The target is a DUF2188 domain-containing protein from Alphaproteobacteria, possibly just one domain of the full protein.

Target sequence: MTARYMVGIKTNGKTSSVTVDAEDALIAALKAKQMNPAAAITYVRKHNVRGDRRHPHLEVSRDEPASTRRR

Starting antibody Fv: VH: QVQLVQSGAEVKKPGASVKVSCKAFGYTSTFAFIHWVRQAPGQGLEWVGWIFIEDGVTKYAQKFQGRVTMTRDTSISTAYMELSRLRSDDTAVYYCARLDFGKDTTAMDVWGQGTMVTVSS VL: DIQMTQSPSSVSASVGDRVTIACRASQDISYLLNWYQQRPGKAPQLLIYAASNLQSGVPSRFSGSGSGTDFTLTINSLQPEDFATYYCQQIYSRPITFGGGTKLEIK

Co-folded model of the target and the binder:
């Protein structure tokens, strides 16, 4: 079962993000590193299916919360 | 350098539980996964699960679901694996291993020394 | 579950030999294949990550290649310290799985 993740990356001081489909936060981060081998991961967040993006942990998902976005 | 140090060997009877600790020394980024991997005597490597250190989210191999609990205490840089309802085929060396996305590697690059868990009648 | 099949299960070789170890995944795992060395009584140590990247501190006589389903670890000019068991590992999907291992013995 896959979900959509937003993965924060930082390369040479520049921050950006990529969106990947993965079964969990680990695999999402691995896919993001594969796409950008030199990037440092800054967050991994599960994309809400029906949520306000300001509240990324609204419970429309069965998965545990992905990484870093806490306030 | 980063080092993972595990708790000492355990001898348990069937039906008991065991809790193994894994303490990190040295720098670890906030994007580290601690994996647990076991190895029965003379056998290969078997993944048990992982815990993401930042948020405590866990994923377990299906065969351990319901019997394993992984936790962490970030204040002392320590991860734990508890396995309940032990049986003789749980006898193995249990390793913790780090995967840290703050580094270039996409693999378990630092391993603990292993903890022997023996389950015997 | 993705099954990882290593061959051979064991190999005898002499110091100075070139040894290759194969790992086949039961489905496409892209480049998400790692190699570990385990000496008797020791924890595994990372050799190669993402199919072909040499981990820092690992001698250049080790190399990895492949993608998709077929992967190879090569040890050129075998040294006494290379007699160990080698495991491939996929990290493409849960459960993370290892090959059955290849024991490299001195001839």

The site comprises an acidic loop (E23, D24), a helix running from A25 to Q34, and a strand from A40 to V44. Antibody residues are labelled heavy-chain or light-chain and numbered sequentially along each chain; residues without a chain label are the target's. All structures and effects on binding are computational judgments of a modelled interface, not measurements.

## Variant 1

Q: Heavy-chain V57 rests against target E64, and light-chain S30 grazes Q34. Is predicted binding enhanced by heavy-chain V57->Y + light-chain S30->H?

A: No, diminished. The variant cannot be placed on the target with confidence, so neither larger side chain can be singled out. The starting design remains the parent sequence.

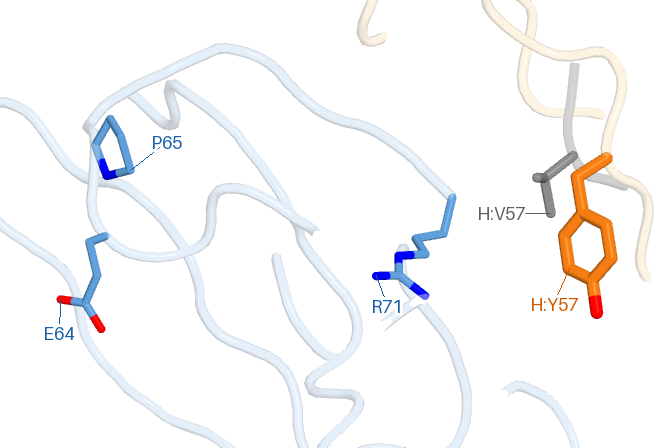
Heavy-chain V57->Y, with the old side chain gray, the new one orange, and target E64, P65 and R71 blue. Only one of the repeated predictions is pictured each time, with dashes for its possible hydrogen bonds; only those that persist from model to model count as bonds in the text.

## Variant 2

Q: Heavy-chain H35 just reaches target L26. Is modelled binding better after heavy-chain H35->L, or not?

A: Better, yes, and this becomes the parent sequence. Leucine also only grazes L26, while the antibody shifts and heavy-chain L99 leaves that residue. A nonpolar side chain may suit these hydrophobic surroundings better, though no new contact explains the gain.

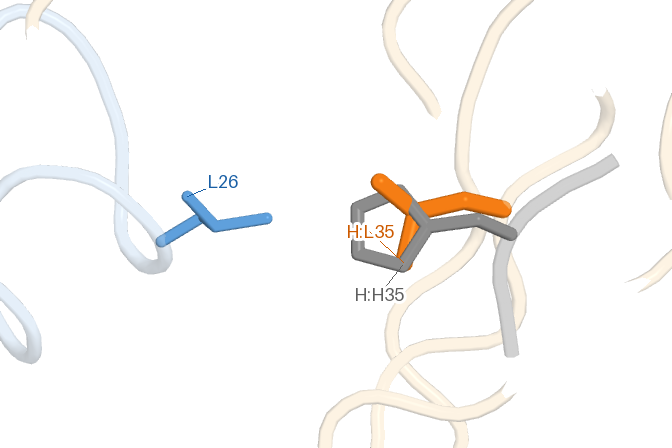
Heavy-chain H35->L with target L26.

## Variant 3

Q: Heavy-chain F31 lies against target T42, Y43 and R70, while heavy-chain I53 has no stable contact. Is heavy-chain F31->N + I53->V likely to strengthen binding?

A: No, it is predicted to weaken it. Asparagine hydrogen-bonds to the T42 backbone, and heavy-chain F101 trades L30 for Y43 and V44. The cost could come from lost aromatic packing or from valine supporting its loop less well.

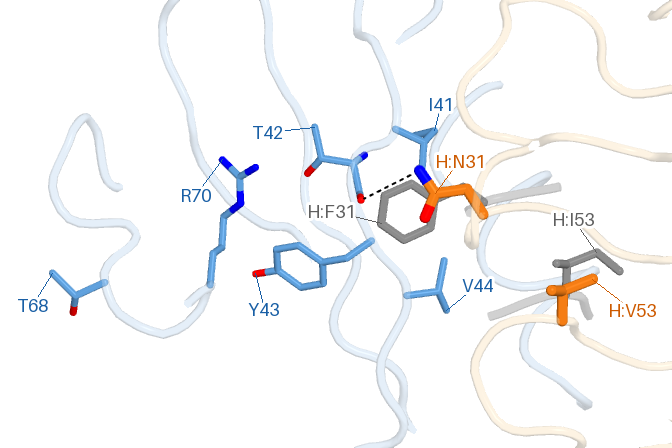
Heavy-chain F31->N + I53->V with target I41 to V44 and R70.

## Variant 4

Q: Heavy-chain F33 covers target A25 and L26 at the start of the helix. Does heavy-chain F33->L enhance computed binding?

A: No, it diminishes it. Leucine keeps L26 but loses A25. The pose moves, taking heavy-chain F101 off L30 and I41 and heavy-chain K59 off D24. The broad ring probably seats the antibody in a way the smaller leucine cannot.

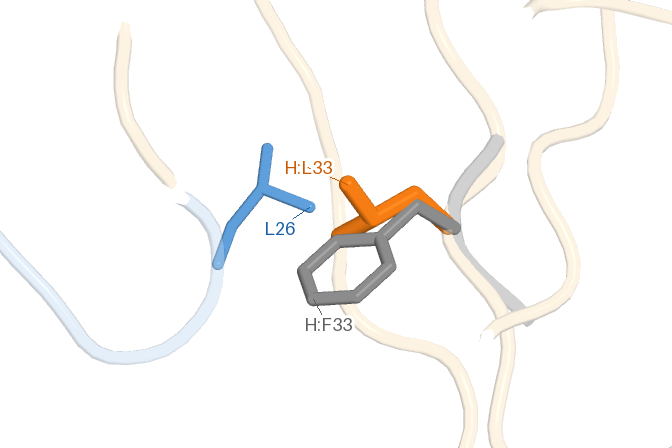
Heavy-chain F33->L with target L26, the old binder overlaid on the new pose.

## Variant 5

Q: Heavy-chain F31 contacts target T42, Y43 and R70. Light-chain R94 hydrogen-bonds to E23 and forms salt bridges with E23 and D24. Is predicted binding better after heavy-chain F31->N + light-chain R94->H, or not?

A: Not better; about the same, so neither mutation is kept. Histidine retains a backbone hydrogen bond to E23, bonds to D24 and touches I27. Asparagine bonds to the I41 and T42 backbone, and heavy-chain K59 gains a salt bridge with D24. These contacts may offset the loss of arginine.

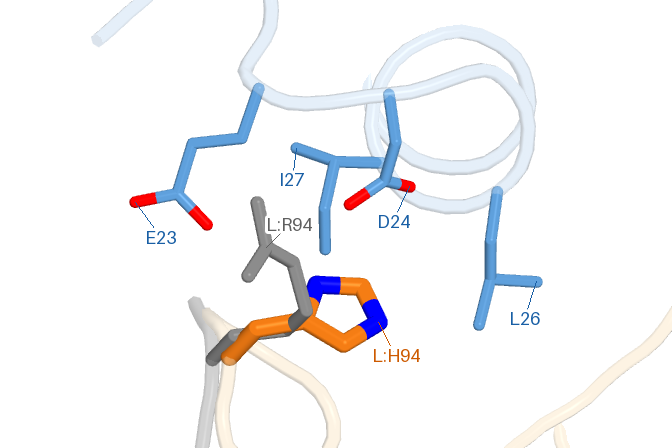
Light-chain R94->H with target E23, D24, L26 and I27.

## Variant 6

Q: Heavy-chain T106 sits against target L30 and K33, and light-chain R94 pairs with E23 and D24. Is heavy-chain T106->N + light-chain R94->L likely to strengthen binding?

A: No, weaker binding is expected. Asparagine contacts only K33, and leucine merely brushes E23. Heavy-chain D104 also loses its salt bridge to K33. Leucine offers the acidic loop no polar partner, a plausible cause, although losing the L30 contact may contribute.

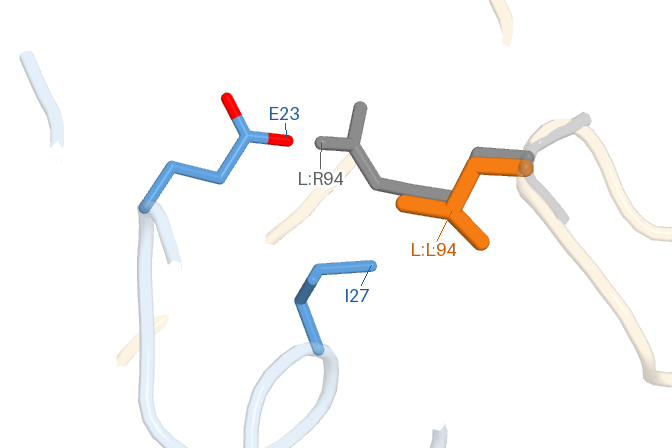
Light-chain R94->L with target E23 and I27, the old binder overlaid on the new pose.

## Variant 7

Q: Light-chain I91 touches target L26 and L30, while light-chain R94 bridges E23 and D24. Is modelled binding enhanced by light-chain I91->L + R94->K?

A: No, diminished. Leucine keeps both helix contacts, but lysine pairs only with E23, and the bridge from heavy-chain D104 to K33 disappears. Positive charge alone may be insufficient, since arginine's forked tip can engage both acids. The leucine's share is unresolved.

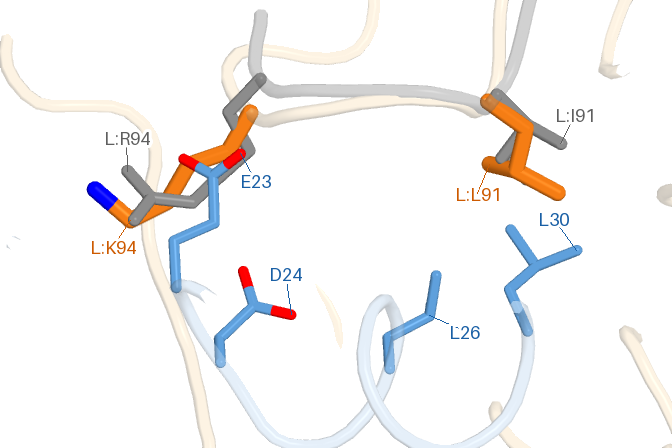
Light-chain I91->L + R94->K with target E23, D24, L26 and L30.

## Variant 8

Q: Heavy-chain F33 presses on target A25 and L26, and heavy-chain F52 skims A25. Is computed binding better after heavy-chain F33->H + F52->V, or not?

A: Not. It is far worse, and no reliable pose emerges. Making one ring polar and removing the other probably strips hydrophobic cover from the start of the helix.

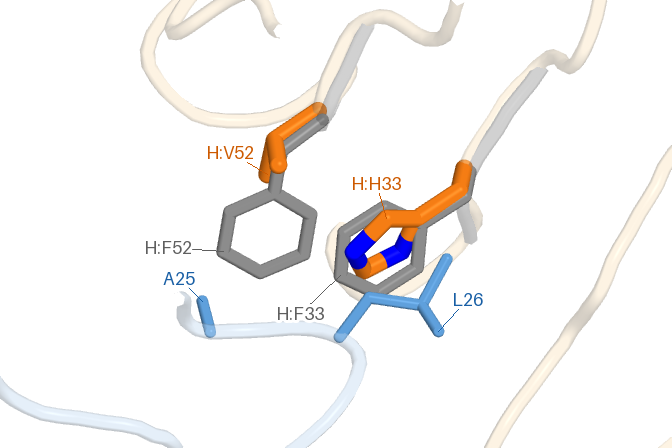
Heavy-chain F33->H + F52->V with target A25 and L26, the variant overlaid on the earlier pose.

## Variant 9

Q: Heavy-chain Y27 and E54 make no consistent target contact. Is heavy-chain Y27->L + E54->F likely to strengthen binding?

A: No, the prediction is weaker binding. Neither new residue engages the target, and heavy-chain D104 loses its bridge to K33. The contacts give no clear explanation, though loop shape could be affected.

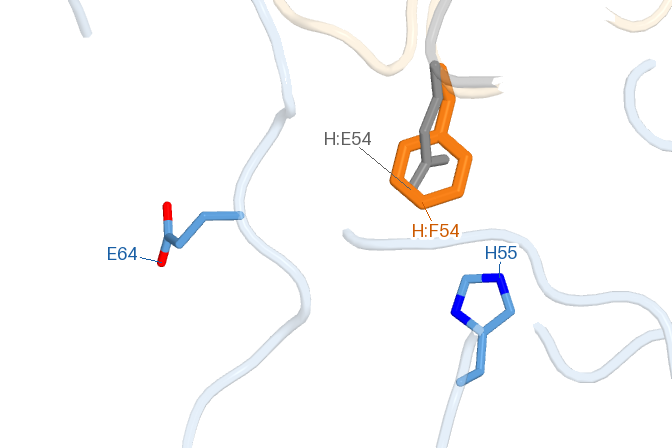
Heavy-chain E54->F with target H55 and E64, the old binder overlaid on the new pose.

## Variant 10

Q: Heavy-chain S29, in CDR-H1, has no lasting target contact. Does heavy-chain S29->N enhance predicted binding?

A: No, it is essentially unaltered, and the parent sequence stays. Asparagine finds no partner either, while light-chain Y31 gains a hydrogen bond to the Q34 backbone. Heavy-chain D104 again loses its bridge to K33, so that loss need not mean a poorer design.

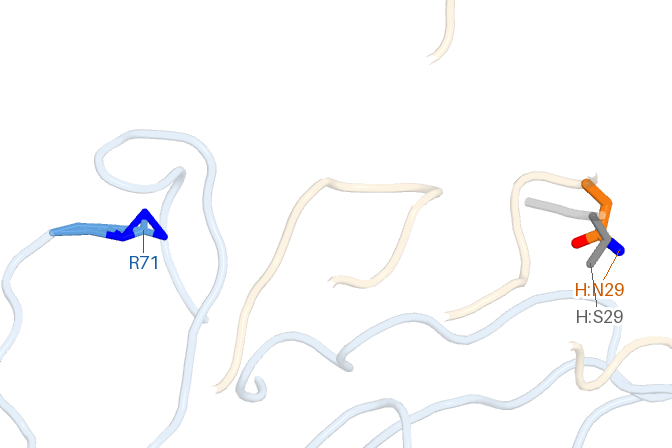
Heavy-chain S29->N with target R71.

## Variant 11

Q: Heavy-chain T30 hydrogen-bonds to target R70, and heavy-chain W50 lies across D24 and L26. Is modelled binding better after heavy-chain T30->E + W50->R, or not?

A: Not. It is worse. Arginine forms a salt bridge with D24 but gives up L26, as does light-chain I91 in the shifted pose. Glutamate fails to hold R70. The new charge pair apparently cannot repay the lost packing and hydrogen bond.

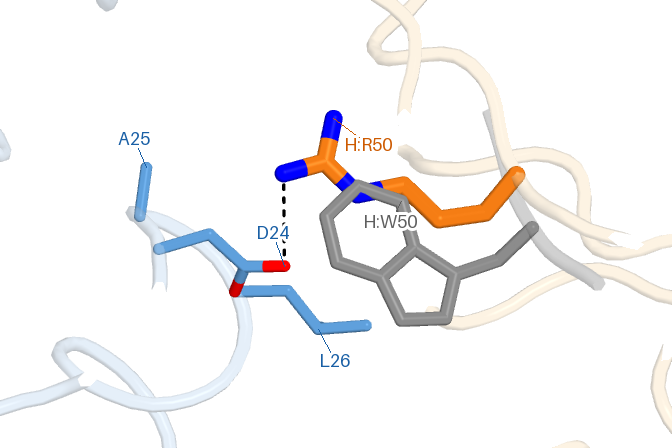
Heavy-chain W50->R with target D24, A25 and L26.

## Variant 12

Q: Heavy-chain G102 grazes target I41, and light-chain Y31 grazes Q34. Is heavy-chain G102->S + light-chain Y31->G likely to strengthen binding?

A: Yes, stronger binding is predicted, and both mutations enter the parent sequence. Serine lightly touches A40 and I41, while glycine has no stable contact. Light-chain S30 gains a backbone hydrogen bond to Q34, and heavy-chain F31 exchanges T42 for I41 and V44. The benefit may come from neighbors settling into place, but cannot be assigned to either mutation.

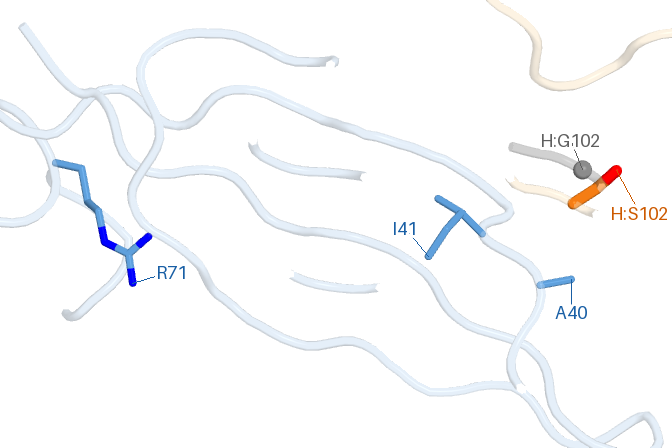
Heavy-chain G102->S with target A40, I41 and R71.

## Variant 13

Q: Heavy-chain F33 meets target A25 and L26, and light-chain I91 meets L30. Is computed binding enhanced by heavy-chain F33->L + light-chain I91->Y?

A: No, greatly diminished, with no dependable pose. The heavy-chain mutation is already unfavorable alone in variant 4, and a bulky tyrosine may add crowding near L30.

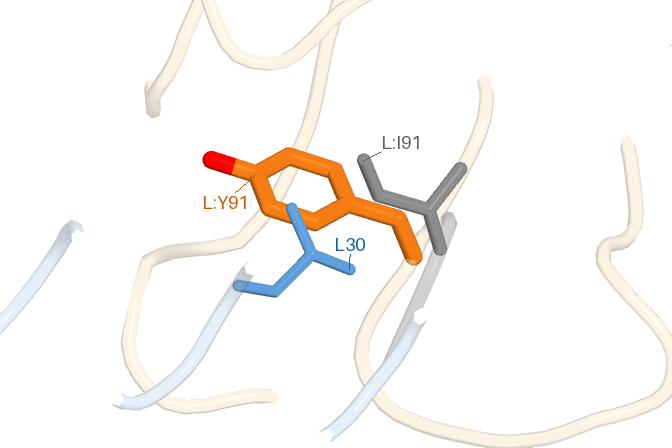
Light-chain I91->Y with target L30, the variant overlaid on the earlier pose.

## Variant 14

Q: Heavy-chain T106, in CDR-H3, nestles against target L30 and K33. Is predicted binding better after heavy-chain T106->K, or not?

A: Not. It is worse. Lysine reaches both residues but puts its positive charge close to K33. Backbone hydrogen bonds from heavy-chain F101 to I41 and heavy-chain K103 to K33 disappear, suggesting that repulsion unsettles the loop.

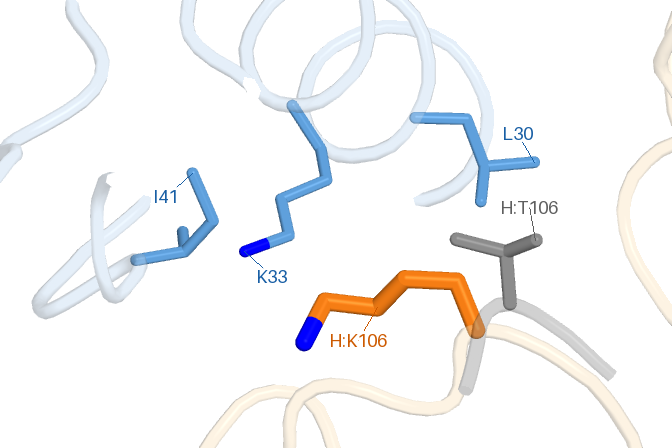
Heavy-chain T106->K with target L30, K33 and I41, the old binder overlaid on the new pose.

## Variant 15

Q: Heavy-chain F101 fits against target A29, L30 and I41, sharing a backbone hydrogen bond with I41. Light-chain L32 contacts Q34. Is heavy-chain F101->W + light-chain L32->V likely to strengthen binding?

A: No, it is expected to weaken it sharply. Tryptophan contacts A25, A29, I41 and V44 without the backbone bond, and valine touches L30 and Q34. The antibody shifts, pulling heavy-chain F31 off the strand. The larger ring may fit poorly between helix and strand, though valine could share the blame.

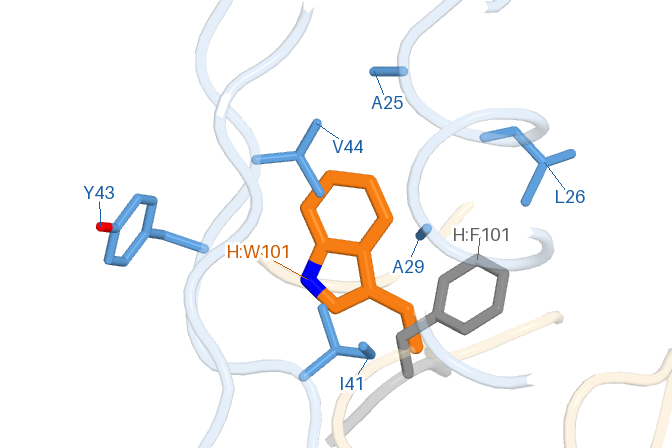
Heavy-chain F101->W with target A25, A29, I41 and V44, the old binder overlaid on the new pose.

## Variant 16

Q: Heavy-chain L35 brushes target L26, and heavy-chain K103 hydrogen-bonds through its backbone to K33. Does heavy-chain L35->I + K103->Y enhance modelled binding?

A: No, it is essentially unaltered, and neither mutation is kept. Isoleucine makes no stable contact but remains nonpolar. Tyrosine preserves the K33 bond, probably because a backbone interaction depends little on the side chain.

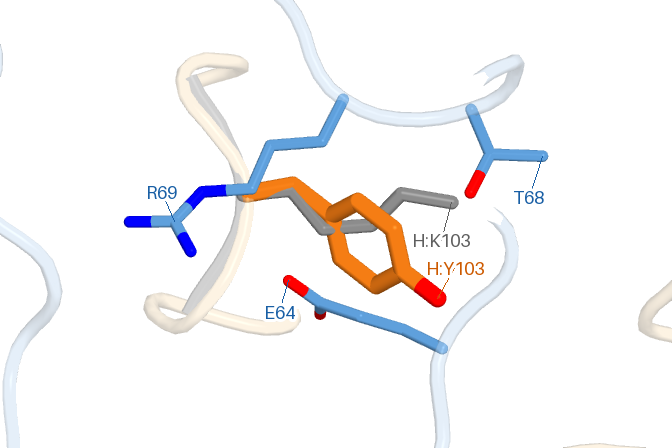
Heavy-chain K103->Y with target E64, T68 and R69, the old binder overlaid on the new pose.

## Variant 17

Q: Heavy-chain F33 covers target A25 and L26, while heavy-chain D104 now only skims K33, P37 and A38. Is computed binding better after heavy-chain F33->L + D104->E, or not?

A: Not. It is far worse. Leucine again loses A25 and the pose shifts, while glutamate adds only faint contacts with A39 and A40. The missing ring probably explains part of the drop, and the longer acid may deepen it.

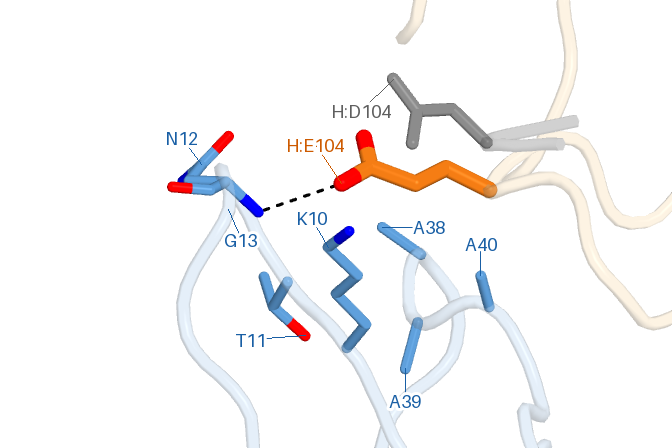
Heavy-chain D104->E with target K10 to G13 and A38 to A40, the old binder overlaid on the new pose.

## Variant 18

Q: Heavy-chain F31 lies against target A29, I41, Y43 and V44, and light-chain G31 has no stable contact. Is heavy-chain F31->N + light-chain G31->N likely to strengthen binding?

A: Yes, the prediction is stronger binding, and both mutations are kept. Light-chain N31 hydrogen-bonds to Q34. Heavy-chain N31 only grazes I41 and T42, but heavy-chain F101 takes over Y43 and V44, giving up L30 and its backbone bond to I41. The heavy-chain mutation also appears in variants 3 and 5, neither an improvement, so the Q34 bond or the changed parent sequence may make the difference.

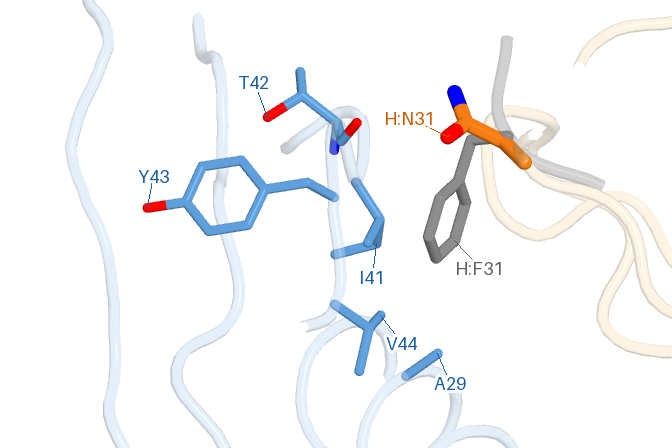
Heavy-chain F31->N with target A29 and I41 to V44.

## What the target favors

Variant 18 is the best design overall and is predicted to bind far better than the start. It carries heavy-chain F31->N + H35->L + G102->S and light-chain Y31->N.

Final sequence: VH: QVQLVQSGAEVKKPGASVKVSCKAFGYTSTNAFILWVRQAPGQGLEWVGWIFIEDGVTKYAQKFQGRVTMTRDTSISTAYMELSRLRSDDTAVYYCARLDFSKDTTAMDVWGQGTMVTVSS VL: DIQMTQSPSSVSASVGDRVTIACRASQDISNLLNWYQQRPGKAPQLLIYAASNLQSGVPSRFSGSGSGTDFTLTINSLQPEDFATYYCQQIYSRPITFGGGTKLEIK

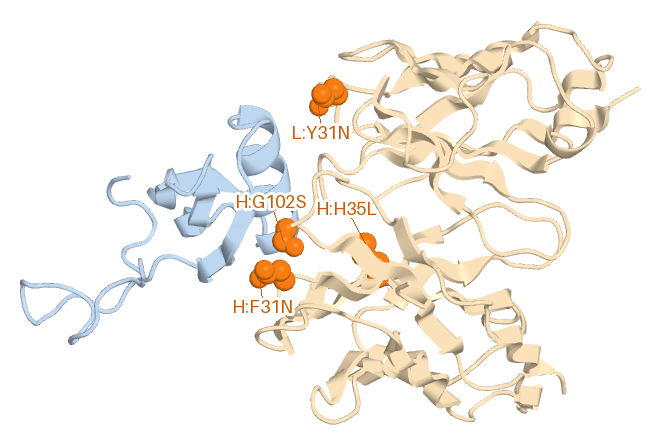
The final complex, with the target pale blue, the binder pale orange, and side chains that differ from the start as orange spheres.

The predictions favor hydrophobic cover for the helix and strand. Aromatic heavy-chain F33 and W50, helped by heavy-chain L99, surround target L26, with a nonpolar residue nearby at heavy-chain position 35. Heavy-chain F101 spans target A29, I41, Y43 and V44, while the compact, uncharged heavy-chain T106 and light-chain I91 meet L30.

Around this core, they favor polar partners. Light-chain R94 engages both E23 and D24, light-chain S30 and N31 hydrogen-bond to target Q34, and heavy-chain D104 pairs with K33, though that bridge appears dispensable.

The clearest things to avoid are shrinking heavy-chain F33 to leucine and placing a positive charge beside K33 at heavy-chain position 106. Paired mutations also argue, less directly, against enlarging heavy-chain F101 or light-chain I91, trading heavy-chain W50 for a salt bridge, and leaving light-chain position 94 without a polar contact to D24.